# A nanobody against a putative Se/S carrier protein

The surface this nanobody covers is built from helix, strand and loop, and it mixes acidic side chains with hydrophobic ones. It belongs to a putative Se/S carrier protein-like domain-containing protein from Paenibacillaceae. All structures and changes in binding described here are computed, not measured.

Target sequence: MEDSLVMAFDSTQQALRAEMLLEYADIENDMFPTPKEITAGCALSLQFPAAELEQVRQIVREEQVEIRGIFQNNQGRYELLVQPT

Starting nanobody: EVQLVESGGGLVQPGGSLRLSCAASGFLGELTYDSWVRQAPGKGLEWIGRIRLRGRAKYNPSLKSLVTISRDNSKNTLYLQMNSLRAEDTATYYCARRELRFLDPASGLFRFEDYWGQGTTVTVSS

Backbone model:
Amino acid sequence: MEDSLVMAFDSTQQALRAEMLLEYADIENDMFPTPKEITAGCALSLQFPAAELEQVRQIVREEQVEIRGIFQNNQGRYELLVQPT
Amino acid sequence: EVQLVESGGGLVQPGGSLRLSCAASGFLGELTYDSWVRQAPGKGLEWIGRIRLRGRAKYNPSLKSLVTISRDNSKNTLYLQMNSLRAEDTATYYCARRELRFLDPASGLFRFEDYWGQGTTVTVSS
Repeated sequence: MEDSLVMAFDSTQQALRAEMLLEYADIENDMFPTPKEITAGCALSLQFPAAELEQVRQIVREEQVEIRGIFQNNQGRYELLVQPT
Repeated sequence: EVQLVESGGGLVQPGGSLRLSCAASGFLGELTYDSWVRQAPGKGLEWIGRIRLRGRAKYNPSLKSLVTISRDNSKNTLYLQMNSLRAEDTATYYCARRELRFLDPASGLFRFEDYWGQGTTVTVSS
């Protein structure tokens, strides 16, 4: 619907931690299983509005959140926008 | 075991308001999404919105101005407030819960579990 981005995690703990950080910052987000196009493993991702990207990047940097990356979904093709941390 | 029971449906006049309740049993997981979904006669399921244990509700954009989702965590109860009801809001309303469940906490292995209520019927008619 709206332009959304996907922040993918290799660590379930980091995914849950990131969810809480985004909630505290009042950033809309939804947790869901990481699409297989990004990884075949059992992993979690957060979907958030593209308009929030800069604030999310700041949180990731300042809180030292470990992410697999932030991806854009172009009709099922996931393109990397923000490198792993 | 999680069980969800909707209540508060019934007949309401156009322009009226109604609050639906969803009583949940069972413990809340680390991450739990509670949703309202409706199905008008002869139509498919329409997502209304969802709310977590903490945080704000997220809504279907086409319904955002007509509905409010809230919860009372002390009662483990989810609410749907509907205002300015129209005939097209006639539907069966369901609450649904999606929980993140750890299969092995040490390894972080997980799955999502989905639960549905039986629904409560709302009829908007003169």

Numbering is sequential along each chain and follows no antibody scheme. Each round makes one mutation in the running best, initially the starting nanobody, and compares the two.

## CDR2 and the acidic patch

Round 1 makes R52K. The binder's Arg52 forms salt bridges with target Glu19 and Glu23, rests against Glu23 and Asn29, and hydrogen-bonds to the side chain and backbone of Asn29. The mutation is predicted to boost binding and is carried forward. Lys52 keeps the polar links but sheds the packing, and binder Glu30 leaves target Leu16. The slimmer lysine may deliver the same charge with an easier fit.

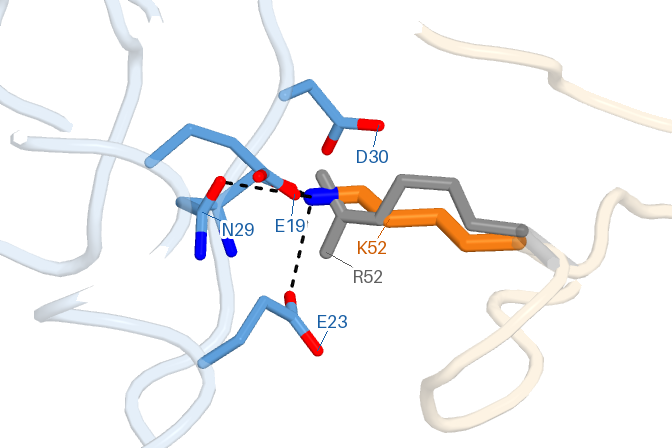
R52K beside target Glu19, Glu23, Asn29 and Asp30, with the old side chain gray, the new one orange and target residues blue. These views use one predicted model apiece and draw its polar contacts as dashes; the text goes by what most predictions agree on, which may be fewer bonds.

Round 2 tests R50T. The binder's Arg50 pairs with target Asp30 and hydrogen-bonds to the Asn29 backbone. The variant ranks lower. Thr50 makes no lasting contact, probably because it lacks both reach and charge.

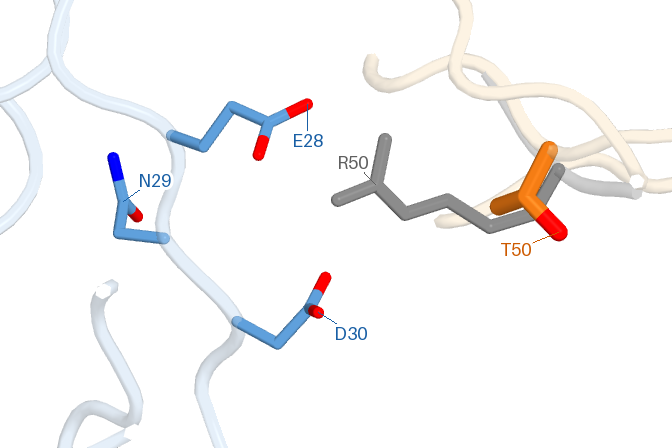
R50T with target Glu28, Asn29 and Asp30.

Round 3, K58R, changes a lysine that also forms a salt bridge with target Asp30. Predicted binding is about the same, and lysine stays. Arg58 does not hold the bridge, which suggests that this pairing contributes little.

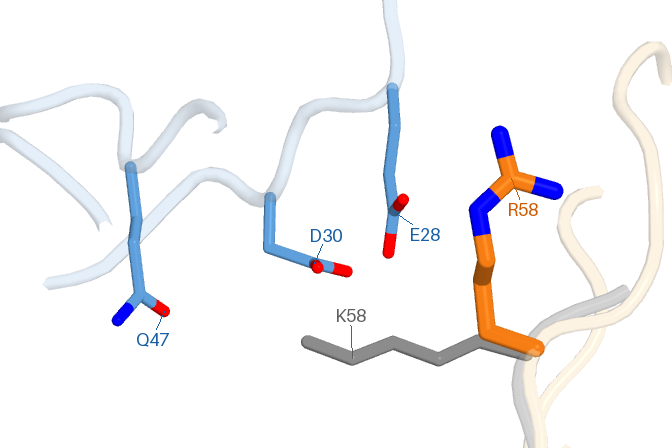
K58R with target Glu28, Asp30 and Gln47.

## The strands and the neighboring helix

Round 4 makes F112I in CDR3, where Phe112 lies against target Pro33 and Leu44. The variant ranks far lower. It cannot be placed reliably on the target, so its contacts are unknown. A short, branched side chain may be unable to cover the surface that the ring does.

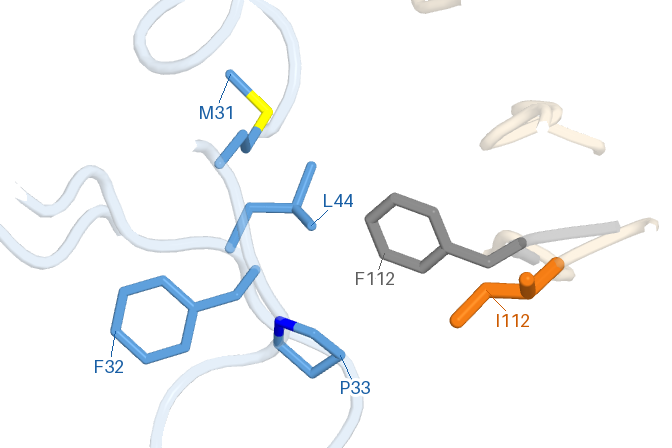
F112I with target Met31, Phe32, Pro33 and Leu44.

Round 5, K52N, replaces the lysine that links target Glu19, Glu23 and Asn29. The result is expected to be a much weaker binder. No dependable model of the complex emerges, but the loss of a positive charge facing the glutamates is a likely cause.

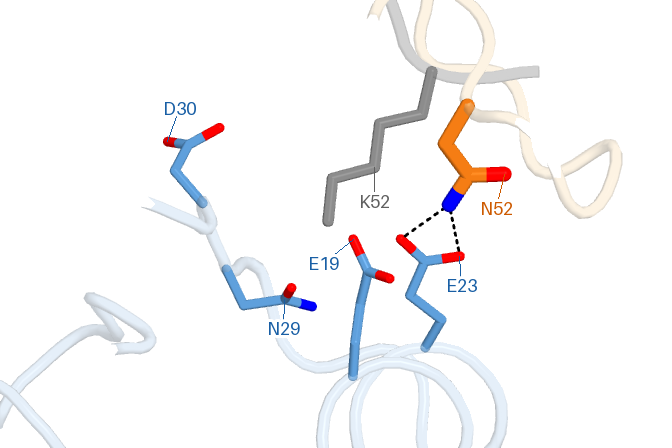
K52N with target Glu19, Glu23, Asn29 and Asp30.

## CDR3 and the hydrophobic surface

Round 6 tests L109W at a leucine that only grazes target Cys42. The variant ranks about level, and leucine stays. Trp109 is just as peripheral, so its larger ring apparently finds little to cover. At target Thr12, binder Gly108 gains a backbone hydrogen bond while binder Phe110 loses contact.

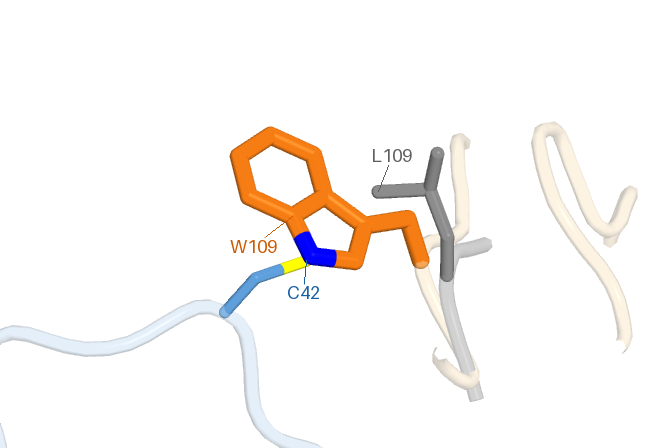
L109W with target Cys42.

Round 7, F102Y, adds a hydroxyl to a ring that sits against target Thr12 and Leu16. This is predicted to diminish binding. Tyr102 keeps Thr12 but loses Leu16, binder Leu31 shifts from target Glu19 to Leu16, and binder Phe110 leaves Thr12. The larger, more polar side chain may fit poorly beside this helix.

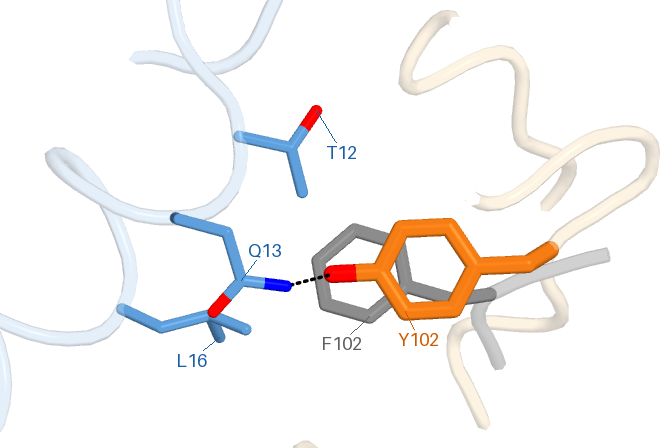
F102Y with target Thr12, Gln13 and Leu16.

Round 8, F102V, puts a small branched side chain in place of the same ring at target Thr12 and Leu16. The variant ranks higher and becomes the running best, carrying R52K and F102V. Val102 only brushes those residues. Binder Leu31 now reaches Leu16, and the backbone of binder Gly108 bonds to Thr12, although binder Phe110 loses Thr12. Taken with the tyrosine result, this suggests that less bulk lets the neighboring loops settle onto the helix.

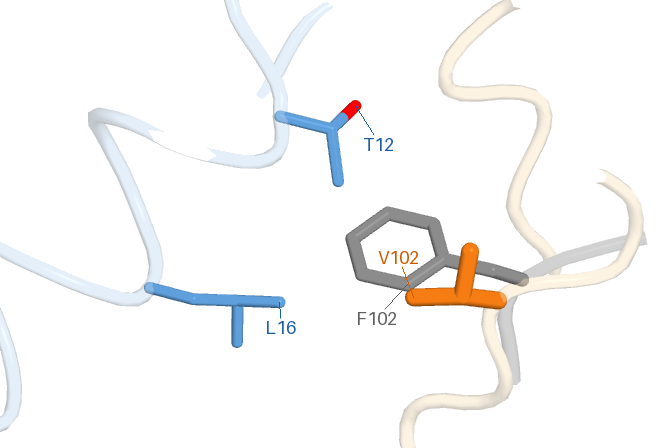
F102V with target Thr12 and Leu16.

Round 9 makes F112Y. In the running best, Phe112 nestles among target Met31, Phe32, Pro33 and Leu44. The mutation is predicted to diminish binding sharply. Tyr112 retains only Pro33, probably because this hydrophobic site has neither room nor a partner for a hydroxyl.

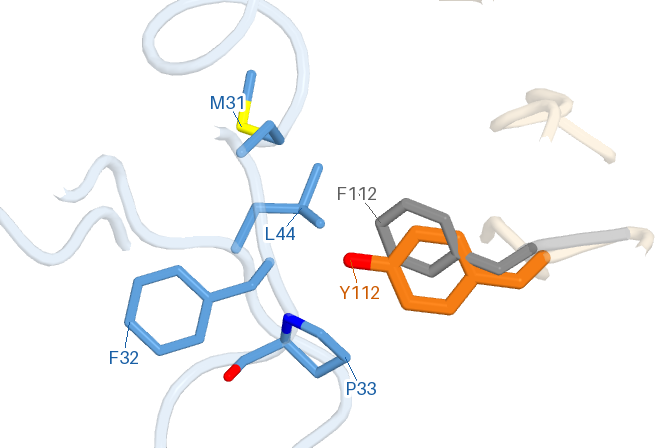
F112Y with target Met31, Phe32, Pro33 and Leu44.

Round 10, F110I, changes the ring that covers target Cys42, Ala43 and Leu44. The variant is expected to be a weaker binder. Ile110 keeps Leu44 and picks up target Thr12 but leaves Cys42 and Ala43. Isoleucine seems too compact to span both strand and loop.

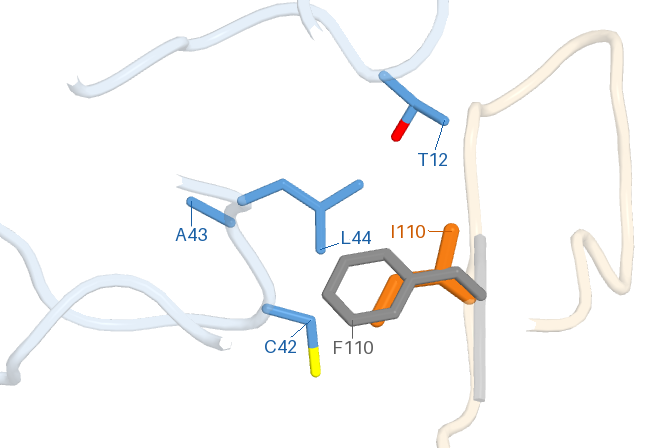
F110I with target Thr12, Cys42, Ala43 and Leu44.

Round 11 tests G108E at the glycine whose backbone bonds to target Thr12. The variant ranks lower. Glu108 touches target Ser11 and Thr12 and hydrogen-bonds to the latter's side chain and backbone, while binder Arg50 loses a salt bridge with target Glu28. The local gains do not explain the result. The loop may need glycine's flexibility, or an acidic target may disfavor added negative charge.

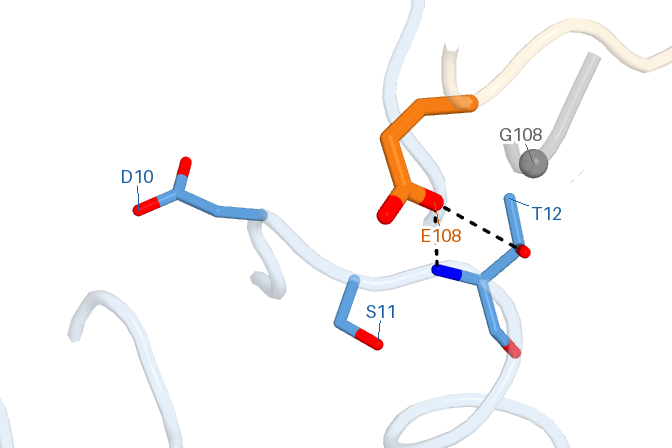
G108E with target Asp10, Ser11 and Thr12.

Round 12, F112M, places a flexible side chain where the ring meets target Met31, Phe32, Pro33 and Leu44. It is predicted to diminish binding. Met112 holds Phe32 and Pro33 but not Met31 or Leu44, so it appears to fill only part of the site.

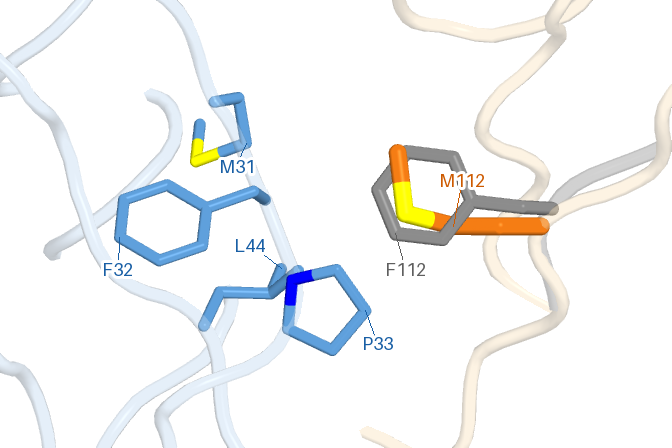
F112M with target Met31, Phe32, Pro33 and Leu44.

## Around the target's Asn29 and Asp30

Round 13 makes R50F. The binder's Arg50 now pairs with target Glu28 and Asp30 and bonds to the Asn29 backbone. The variant ranks lower. Phe50 merely skims Asp30, and binder Leu31 loses target Leu16, though binder Arg54 gains a salt bridge with target Glu19. As with threonine, the missing charge and hydrogen bond are the likely cost, and bulk does not replace them.

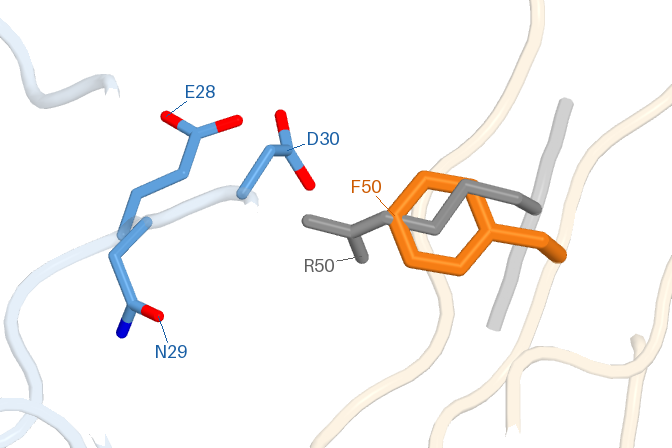
R50F with target Glu28, Asn29 and Asp30.

Round 14 tests Y33S in CDR1, where Tyr33 leans on target Asp30 and hydrogen-bonds to the Met31 backbone. A weaker binder is expected. Ser33 has no stable contact, presumably being too short to reach the strand. New packing by binder Arg54 on target Glu23, and by binder Arg56 on target Asp26 and Glu28, does not compensate.

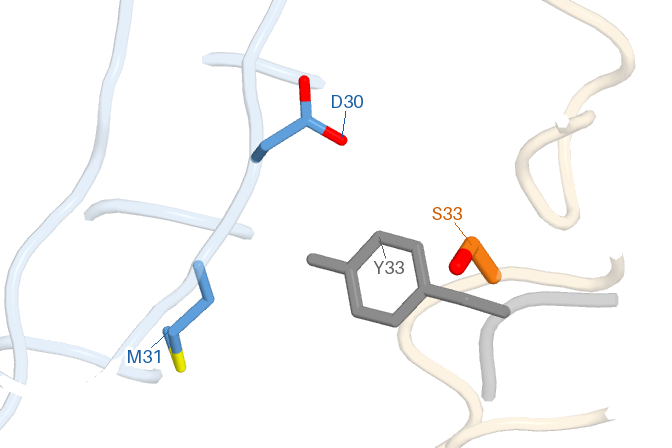
Y33S with target Asp30 and Met31.

Round 15 makes K52N with Val102 now in the binder, where Lys52 still links target Glu19, Glu23 and Asn29. The variant ranks far lower. The nanobody sits differently on the target, and Asn52 offers only a hydrogen bond to Glu23. A long, positive side chain here probably helps set the binder's orientation.

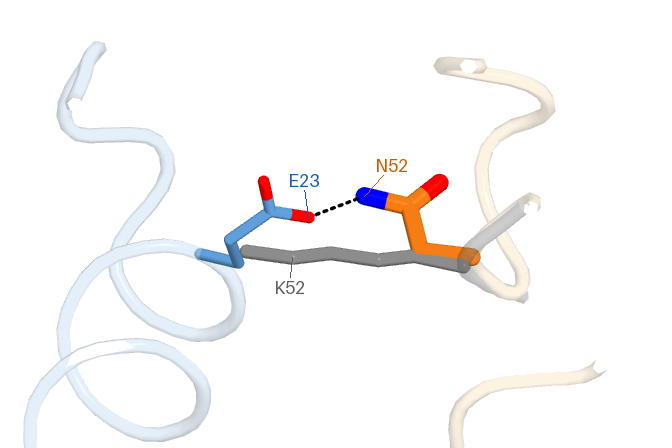
K52N with target Glu23, the old binder superimposed on the new pose.

## The rim and center of the CDR3 contact

Round 16, L109N, changes a leucine that has no persistent target contact in the running best. Predicted binding is essentially unchanged, and leucine stays. Asn109 also stands clear of the target, which, like the tryptophan result, points to a tolerant position.

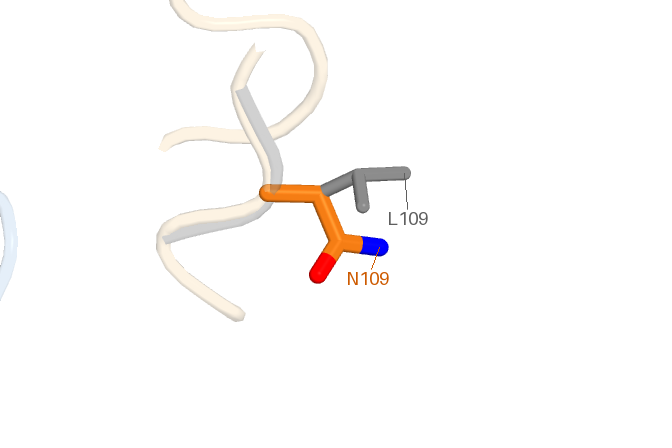
L109N, with no target residue near enough to draw.

Round 17 makes F112I in the binder carrying Val102, replacing the ring that contacts target Met31, Phe32, Pro33 and Leu44. The variant is expected to be a far weaker binder. Ile112 reaches only Pro33. Together with tyrosine and methionine, it suggests that the site selects for a flat, nonpolar ring.

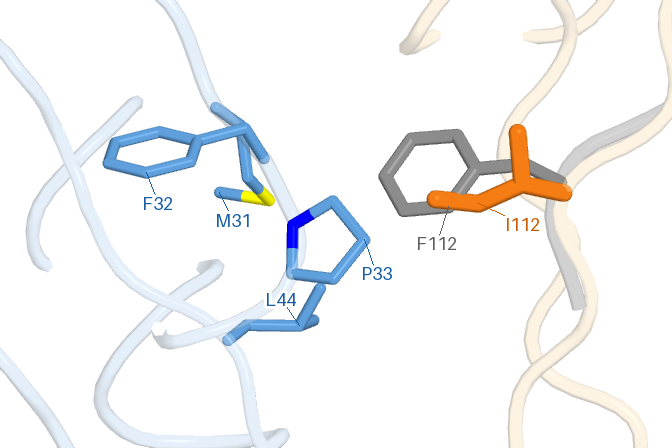
F112I with target Met31, Phe32, Pro33 and Leu44.

## The whole interface

The best design overall carries R52K and F102V. It ranks far higher than the starting nanobody, and its interface is predicted with confidence.

Final nanobody: EVQLVESGGGLVQPGGSLRLSCAASGFLGELTYDSWVRQAPGKGLEWIGRIKLRGRAKYNPSLKSLVTISRDNSKNTLYLQMNSLRAEDTATYYCARRELRVLDPASGLFRFEDYWGQGTTVTVSS

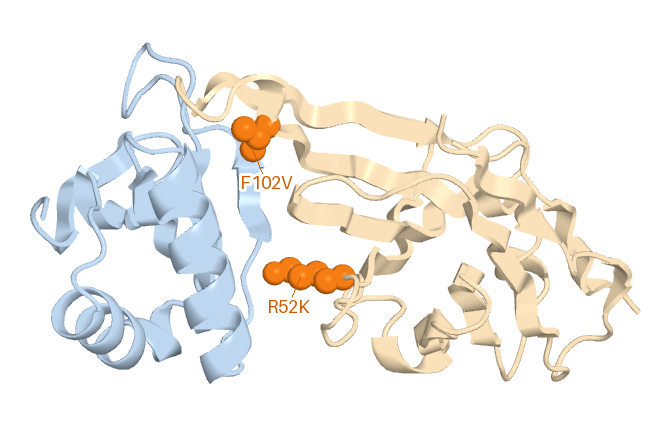
The final complex, with the target pale blue, the binder pale orange and the side chains changed by R52K and F102V as orange spheres.

Against the target's acidic patch, the predictions favor long, positive side chains: arginine at binder position 50 and lysine, ahead of arginine, at 52. The neutral replacements tried there all rank lower. Beside them, binder Tyr33 provides a reach to the target's backbone that serine lacks.

On the hydrophobic surface, the predictions favor phenylalanine at binder positions 110 and 112. Position 112 is especially demanding, with methionine ranking lower and isoleucine and tyrosine far lower. Near the target's Thr12 and Leu16, smaller residues are preferred, with valine at binder position 102 and glycine at 108. Binder positions 58 and 109 tolerate the changes tried.

The changes to avoid, on these predictions, are removing the positive charge at 50 or 52, giving up the rings at 33, 110 or 112, putting tyrosine at 102 or 112, and placing glutamate at 108.